Nanobody design against a Chryseobacterium ACT domain-containing protein

Target, the ACT domain-containing protein from Chryseobacterium: MKKEHKEYTITAYTEDCLGLISRINAIFSRRRISMVNFNMGPVETENIRKFVITIRETEESVQKITRQMEKQVDILEVHYHRNPYFTAIEHAS

Starting nanobody, numbered sequentially along the chain: QVQLVESGGGLVQAGGSLRLSCAASGFTFSTYPMYWYRQAPGKEREWVAAIAGRIGIAEYADSVKGRFTISRDNAKNTVYLQMNSLKPEDTAVYYCYVYDYSNYWGQGTQVTVSA

This is the structural model for those sequences.
């Protein structure tokens, strides 16, 4: 059986608060998902922090992760998009 | 029932402008990020732009940054894509997209940019 992994960029807009990096990281580590890239950007507007996270997963997995992130107290909004130019095939074990 | 209806596509010469609209219904529009994707013949559908719900922050693919502007009107449940300085490589079917427990795509609107 083949699972097609693609590269996705997840963008989360958050309140600027202590410990948020650790809580975001925990969402991924508990699912045993390695981040390809993790970037915390400057405050876009008053008290808003932008996190940009790249992962290589199935779209179903990305959608579940973004829904979980949306439920976090300090996360205001989450969106994602598929990056062009990357596809990997993972055989299920 | 979620519905997305795009409009505003057409034929335009290179360097011209078009404004696309996507009317949305069947969900709480103001709280969901909205997206534009496009698909040229023989290519994968690719992301163009996204706009956050209430906070209105926009993000763009590198290929359109500086030329395209995504915006939303939460009172009208509509998202827009202003396309300026159009190039032949922008020729594609443009789709509006939202995720709300399922993937929802509009029918698409054709944009054709002639040299």

All structures and changes in binding described here come from computation, not experiment.

1. With I55→L, in CDR2, computed binding goes up. The isoleucine touches only target Y13. Leucine keeps that contact, reaches target L76 and E77, and makes a backbone hydrogen bond to E77. The side chains are the same size, so the likely difference is shape: leucine branches farther from the backbone and may fit better between these strand residues. This variant becomes the incumbent, the design against which the next is compared.

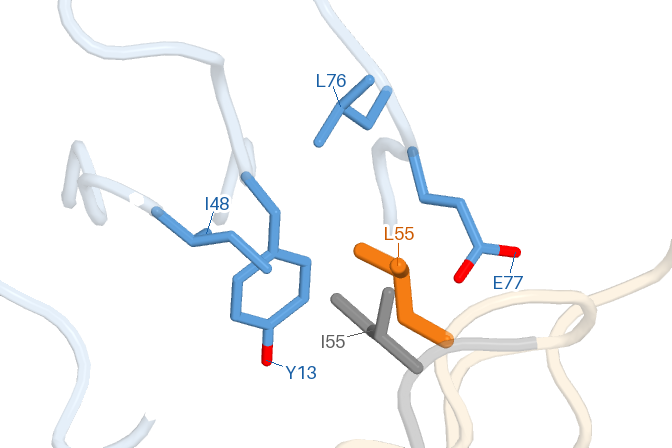
I55→L with target Y13, I48, L76 and E77, showing the old side chain in gray, the new one in orange and the target's residues in blue. Dashes in these pictures mark polar contacts in a single prediction; the text counts only contacts that most of the models share.

2. D100→K, in CDR3, is far inferior by the score. The aspartate has no lasting contact with the target, yet with lysine the nanobody cannot be placed reliably. The mutation reverses a charge near target R67, so repulsion is a plausible cause, although no lost contact demonstrates it.

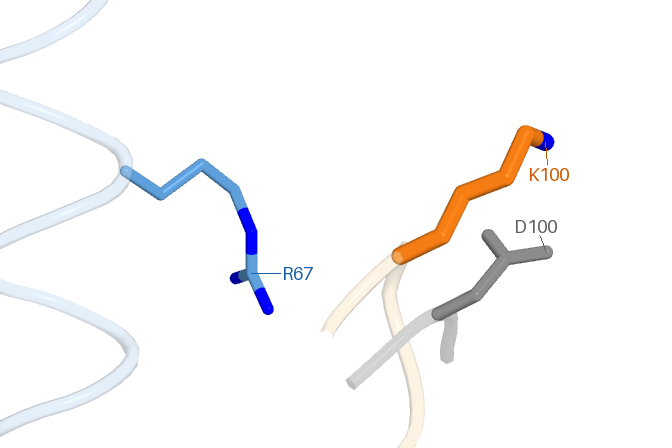
D100→K with target R67.

3. P33→A, in CDR1, makes the modelled interface deteriorate. The proline rests against H79 on a target strand, and the alanine variant has no dependable docked position. Alanine offers less nonpolar surface and leaves the backbone freer, and either could matter. P33 stays.

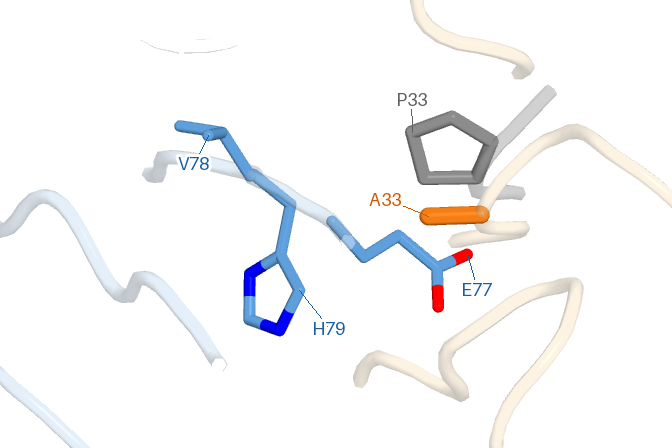
P33→A with target E77, V78 and H79.

4. Computed binding goes down with L55→A. Leucine spans target Y13, L76 and E77, whereas with alanine the arrangement of the complex becomes uncertain. A methyl group is probably too short to fill that space, so the incumbent keeps its leucine.

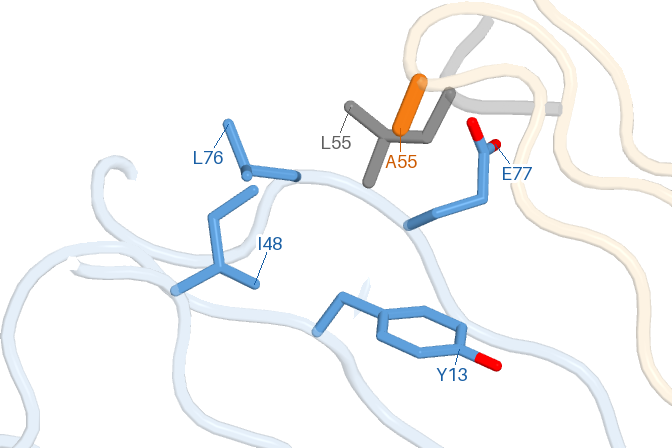
L55→A with target Y13, I48, L76 and E77.

5. The L55→P variant is inferior by a wide margin, and no reliable binding mode emerges. Proline lacks leucine's reach toward target Y13 and L76. It also has no amide hydrogen and restricts the loop, which could disturb the backbone hydrogen bond to target E77.

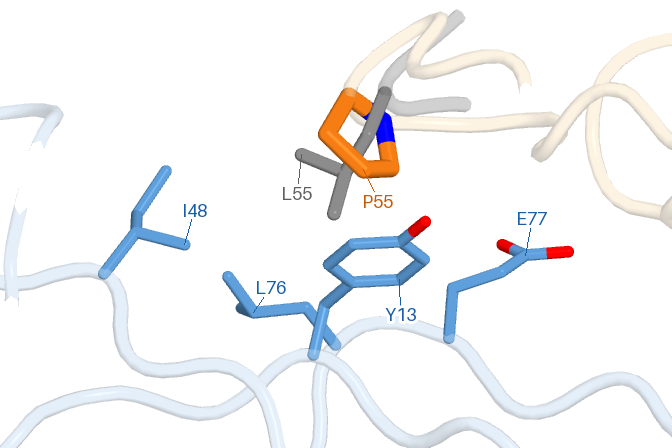
L55→P with target Y13, I48, L76 and E77.

6. After I57→S, in CDR2, the modelled interface deteriorates sharply. Isoleucine lies against target Y13, as L55 does, and with serine the nanobody's placement is in doubt. A small hydroxyl side chain presumably cannot provide the nonpolar cover that the aromatic ring favors. I57 is retained.

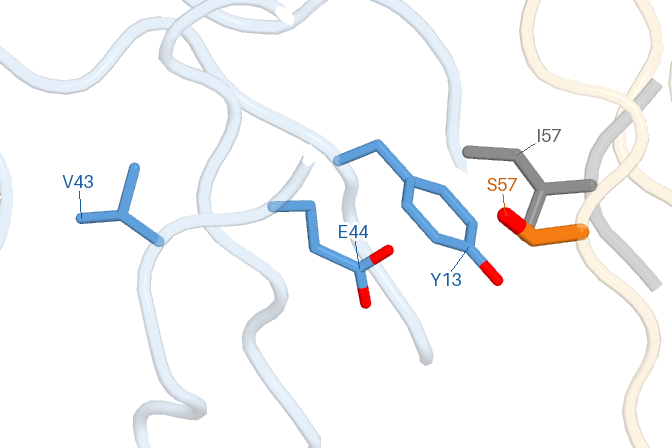
I57→S with target Y13, V43 and E44.

7. L55→N sends computed binding steeply down. Leucine's contacts with target Y13, L76 and E77 give way to a complex that cannot be modelled with confidence. Asparagine resembles leucine in outline but ends in a polar amide, which suggests that this site needs hydrophobic character as well as shape.

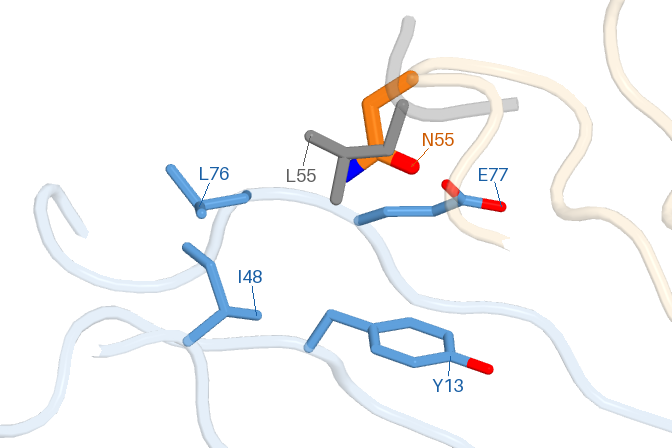
L55→N with target Y13, I48, L76 and E77.

8. Y99→P, in CDR3, is much inferior by the score. The tyrosine leans on Q63 in a target helix, while the proline variant finds no trustworthy position. Losing the aromatic ring and constraining the backbone of a short CDR3 may both contribute. The incumbent still carries only I55→L.

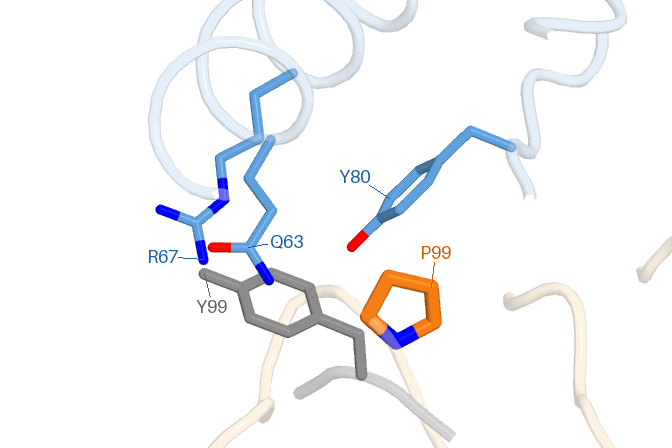
Y99→P with target Q63, R67 and Y80.

9. Y97→H and Y99→H, made together in CDR3, improve the modelled interface greatly. Y97 gives up its hydrogen bond to target Y80, and H97 has no persistent contact. Position 99 moves from target Q63 to lie against Y80. Elsewhere, binder E44 gains a hydrogen bond to the backbone of target Y85, binder E46 meets target P84, and binder E59 adds close contact with target K50, while binder N103 loses its hydrogen bond to target Q63. The smaller rings may let the nanobody settle differently and bring its framework against the target's loop. This variant cannot divide the credit between the mutations, and both enter the incumbent.

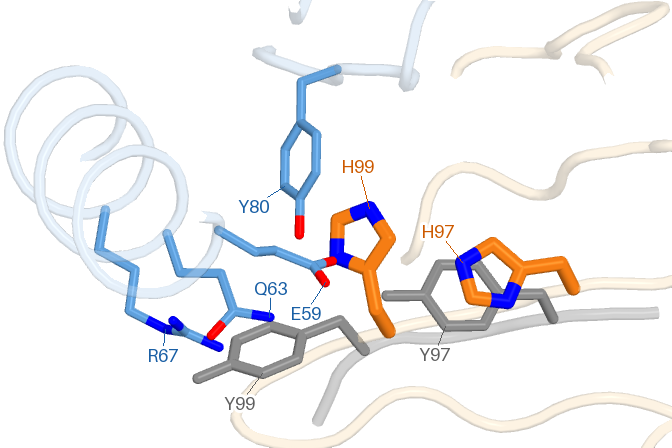
Y97→H and Y99→H with target E59, Q63, R67 and Y80.

10. When L55→I is combined with H99→Y, computed binding drops a long way. Isoleucine keeps target Y13 but loses L76 and E77, including the backbone hydrogen bond. Tyrosine at 99 contacts target Q63 and R67 instead of Y80. Binder P33 picks up target E77, but binder E44 lets go of target Y85. Both sites change, so neither reversion can be blamed alone, and neither is kept.

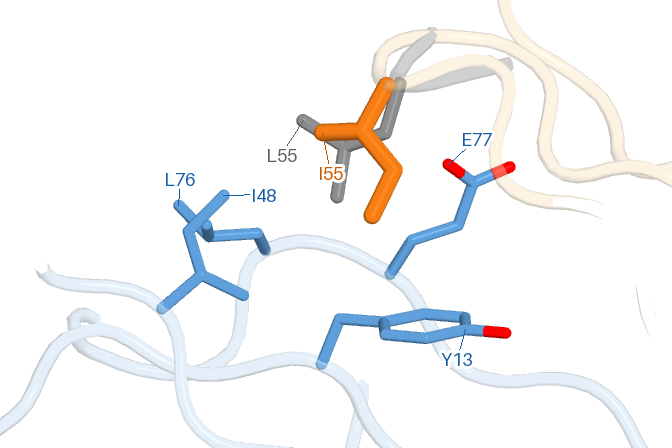
L55→I with target Y13, I48, L76 and E77.

11. D100→F is inferior by the score. In this incumbent, D100 makes a backbone hydrogen bond to target R67. Phenylalanine holds no stable contact, and neighboring binder Y101 also comes away from R67. Taken with the lysine variant, this suggests that a small acidic residue suits the loop beside the arginine, perhaps through both charge and loop shape.

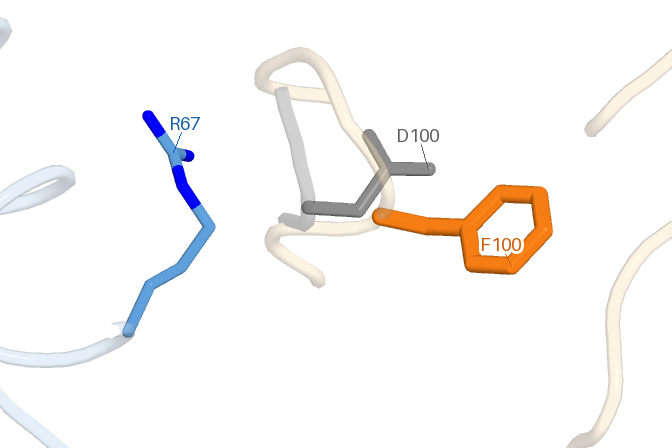
D100→F with target R67.

12. The modelled interface deteriorates badly with Y35→R, in CDR1. The tyrosine sits against target H79 and Y80 and hydrogen-bonds to the Y80 backbone. With arginine, the docking is unreliable. A flexible, charged side chain probably cannot reproduce a flat ring that holds a hydroxyl at the target strand. Y35 remains.

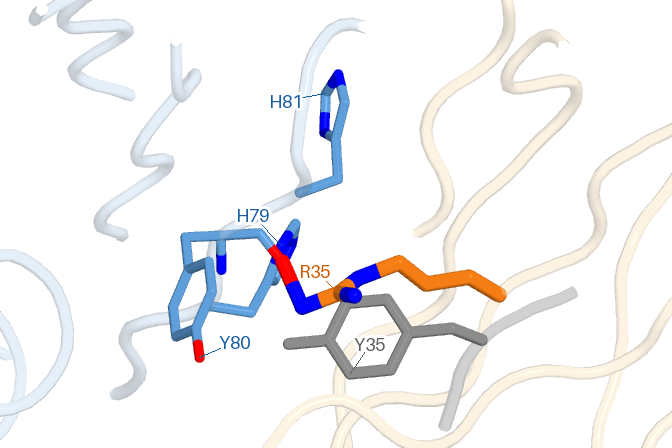
Y35→R with target H79, Y80 and H81.

13. G56→M, in CDR2, leaves computed binding essentially unchanged. Glycine makes no regular contact, and methionine only grazes target E77. Although its neighbors L55 and I57 both engage the target, this position seems to offer a larger side chain little to hold. The incumbent keeps glycine.

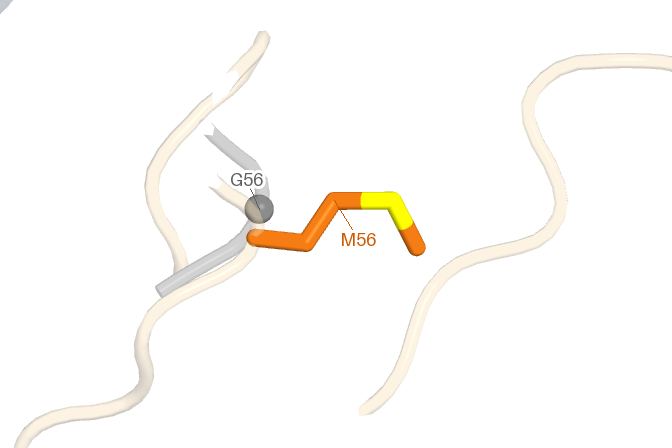
G56→M, with no target residue near enough to be drawn.

14. H99→Y by itself is inferior to the incumbent by the score. Histidine lies against target Y80, while tyrosine contacts and hydrogen-bonds to target Q63. Binder Y37 loses its hydrogen bond to the backbone of target R82, and binder E44 loses its hold on target Y85. With H97 present in both designs, this isolates a benefit from H99. Its compact ring appears to allow framework contacts that are worth more than the bond to Q63.

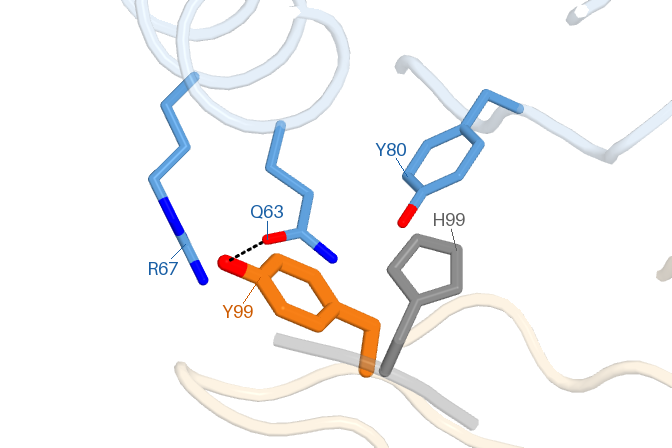
H99→Y with target Q63, R67 and Y80.

15. Pairing P33→A in CDR1 with E59→Q in CDR2 brings computed binding far down. Alanine still touches target H79, as proline does. Binder E59 has a salt bridge to target K50, a hydrogen bond to Y13 and close contact with both residues and H79. Glutamine loses all of these and hydrogen-bonds to target T11 instead. The missing charge is a likely contributor, but E59→Q is not tested alone, and P33→A is unfavorable by itself in variant 3. Both mutations are dropped.

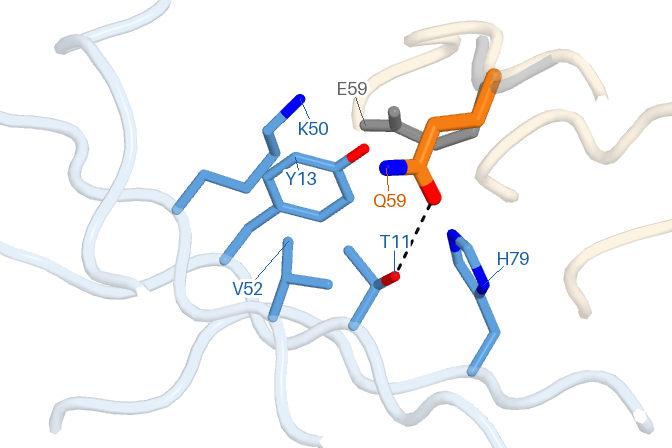
E59→Q with target T11, Y13, K50, V52 and H79.

16. With L55→I alone, the modelled interface deteriorates. Isoleucine retains target Y13 and, this time, the backbone hydrogen bond to E77, but it loses leucine's close fit against L76 and E77. This agrees with variant 1 and suggests that leucine's advantage lies in side-chain fit, beyond the hydrogen bond.

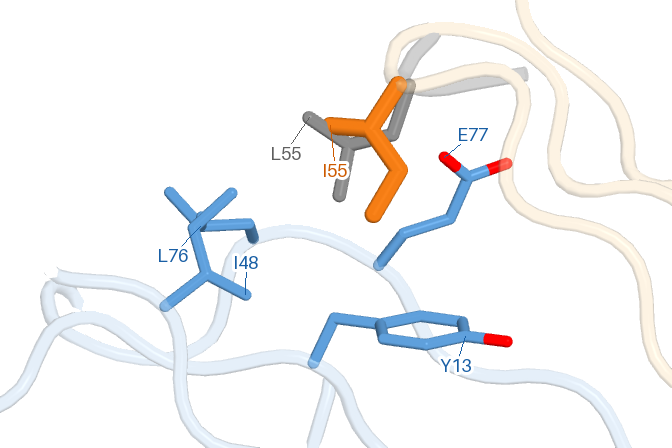
L55→I with target Y13, I48, L76 and E77.

17. A50→T, in CDR2, is superior by the score. Alanine only brushes target H79, whereas threonine sits firmly against it, and binder Y35 loses its own contact with that histidine. The slightly larger, branched side chain probably fills a gap beside the ring, with no new hydrogen bond seen. T50 joins the incumbent.

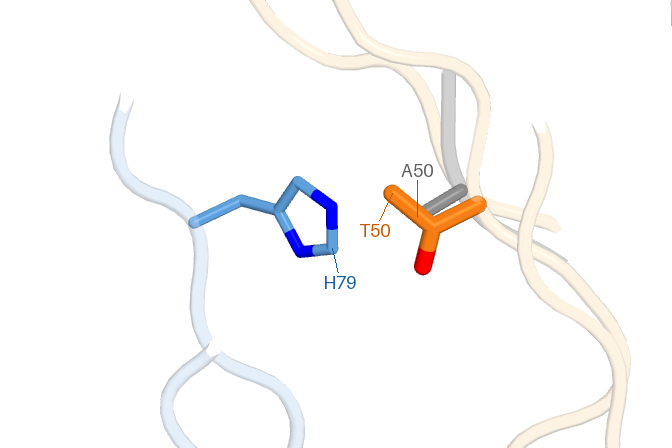
A50→T with target H79.

18. S102→G, in CDR3, scores about level with the incumbent. Neither residue makes a sustained contact with the target. Binder Y35 trades target H81 for H79, binder D100 loses a backbone hydrogen bond to target Q63, and binder Y101 leaves target R67. The contacts do not explain why these losses cost so little. Serine is kept.

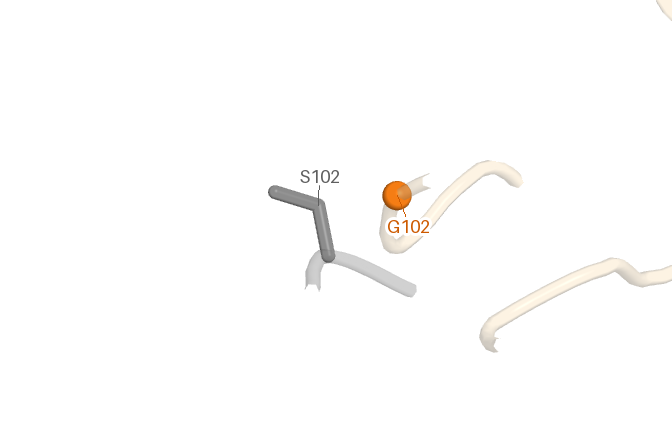
S102→G, with no target residue near enough to be drawn.

The best design is variant 17, which carries A50→T, I55→L, Y97→H and Y99→H. Its computed binding is far above that of the starting nanobody, and its interface is predicted with confidence.

Final nanobody: QVQLVESGGGLVQAGGSLRLSCAASGFTFSTYPMYWYRQAPGKEREWVATIAGRLGIAEYADSVKGRFTISRDNAKNTVYLQMNSLKPEDTAVYYCHVHDYSNYWGQGTQVTVSA

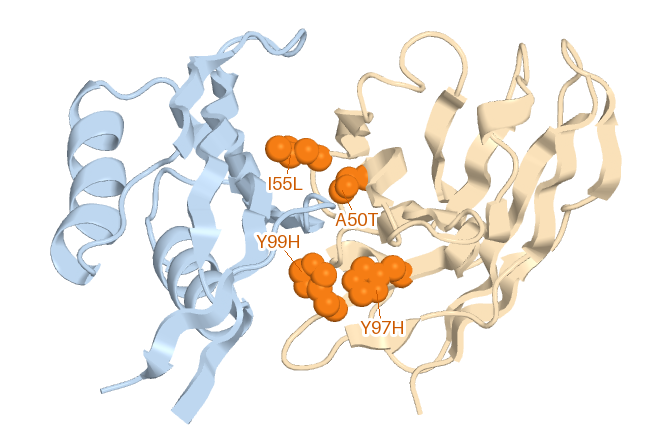
The whole final complex, with the target in pale blue, the binder in pale orange and the side chains that differ from the start as orange spheres.

The predictions favor a binder that covers the target's strand residues Y13 and L76 through H81 with closely fitted side chains. Around target Y13, they favor hydrophobic residues at binder positions 55 and 57. Leucine is the best of those tried at 55, where it also reaches target L76 and E77, and the backbone of binder residues 53 to 55 hydrogen-bonds to E77. Target H79 is best served by proline at 33 and threonine at 50. Target Y80 suits tyrosine at 35 and histidine at 99, both of which touch it and hydrogen-bond to its backbone in the final model. H97 accompanies them, though its separate contribution is untested.

Around this core, the favored design keeps acidic residues near the target's basic ones: binder E59 pairs with target K50, binder E44 pairs with target R82, and binder D100 lies by the helix, making backbone hydrogen bonds to target Q63 and R67. Framework residues Y37, E44, E46 and W47 extend the modelled interface along target H81, R82, P84 and Y85, although none is mutated to test its importance.

The predictions argue against small or polar residues at 55 and 57, isoleucine at 55, proline at 55 or 99, and tyrosine at 99 alongside H97. They also disfavor alanine at 33, arginine at 35, and lysine or phenylalanine at 100, and they give reason for caution about removing the charge at binder 59. Positions 56 and 102 tolerate the mutations tried, with no predicted gain.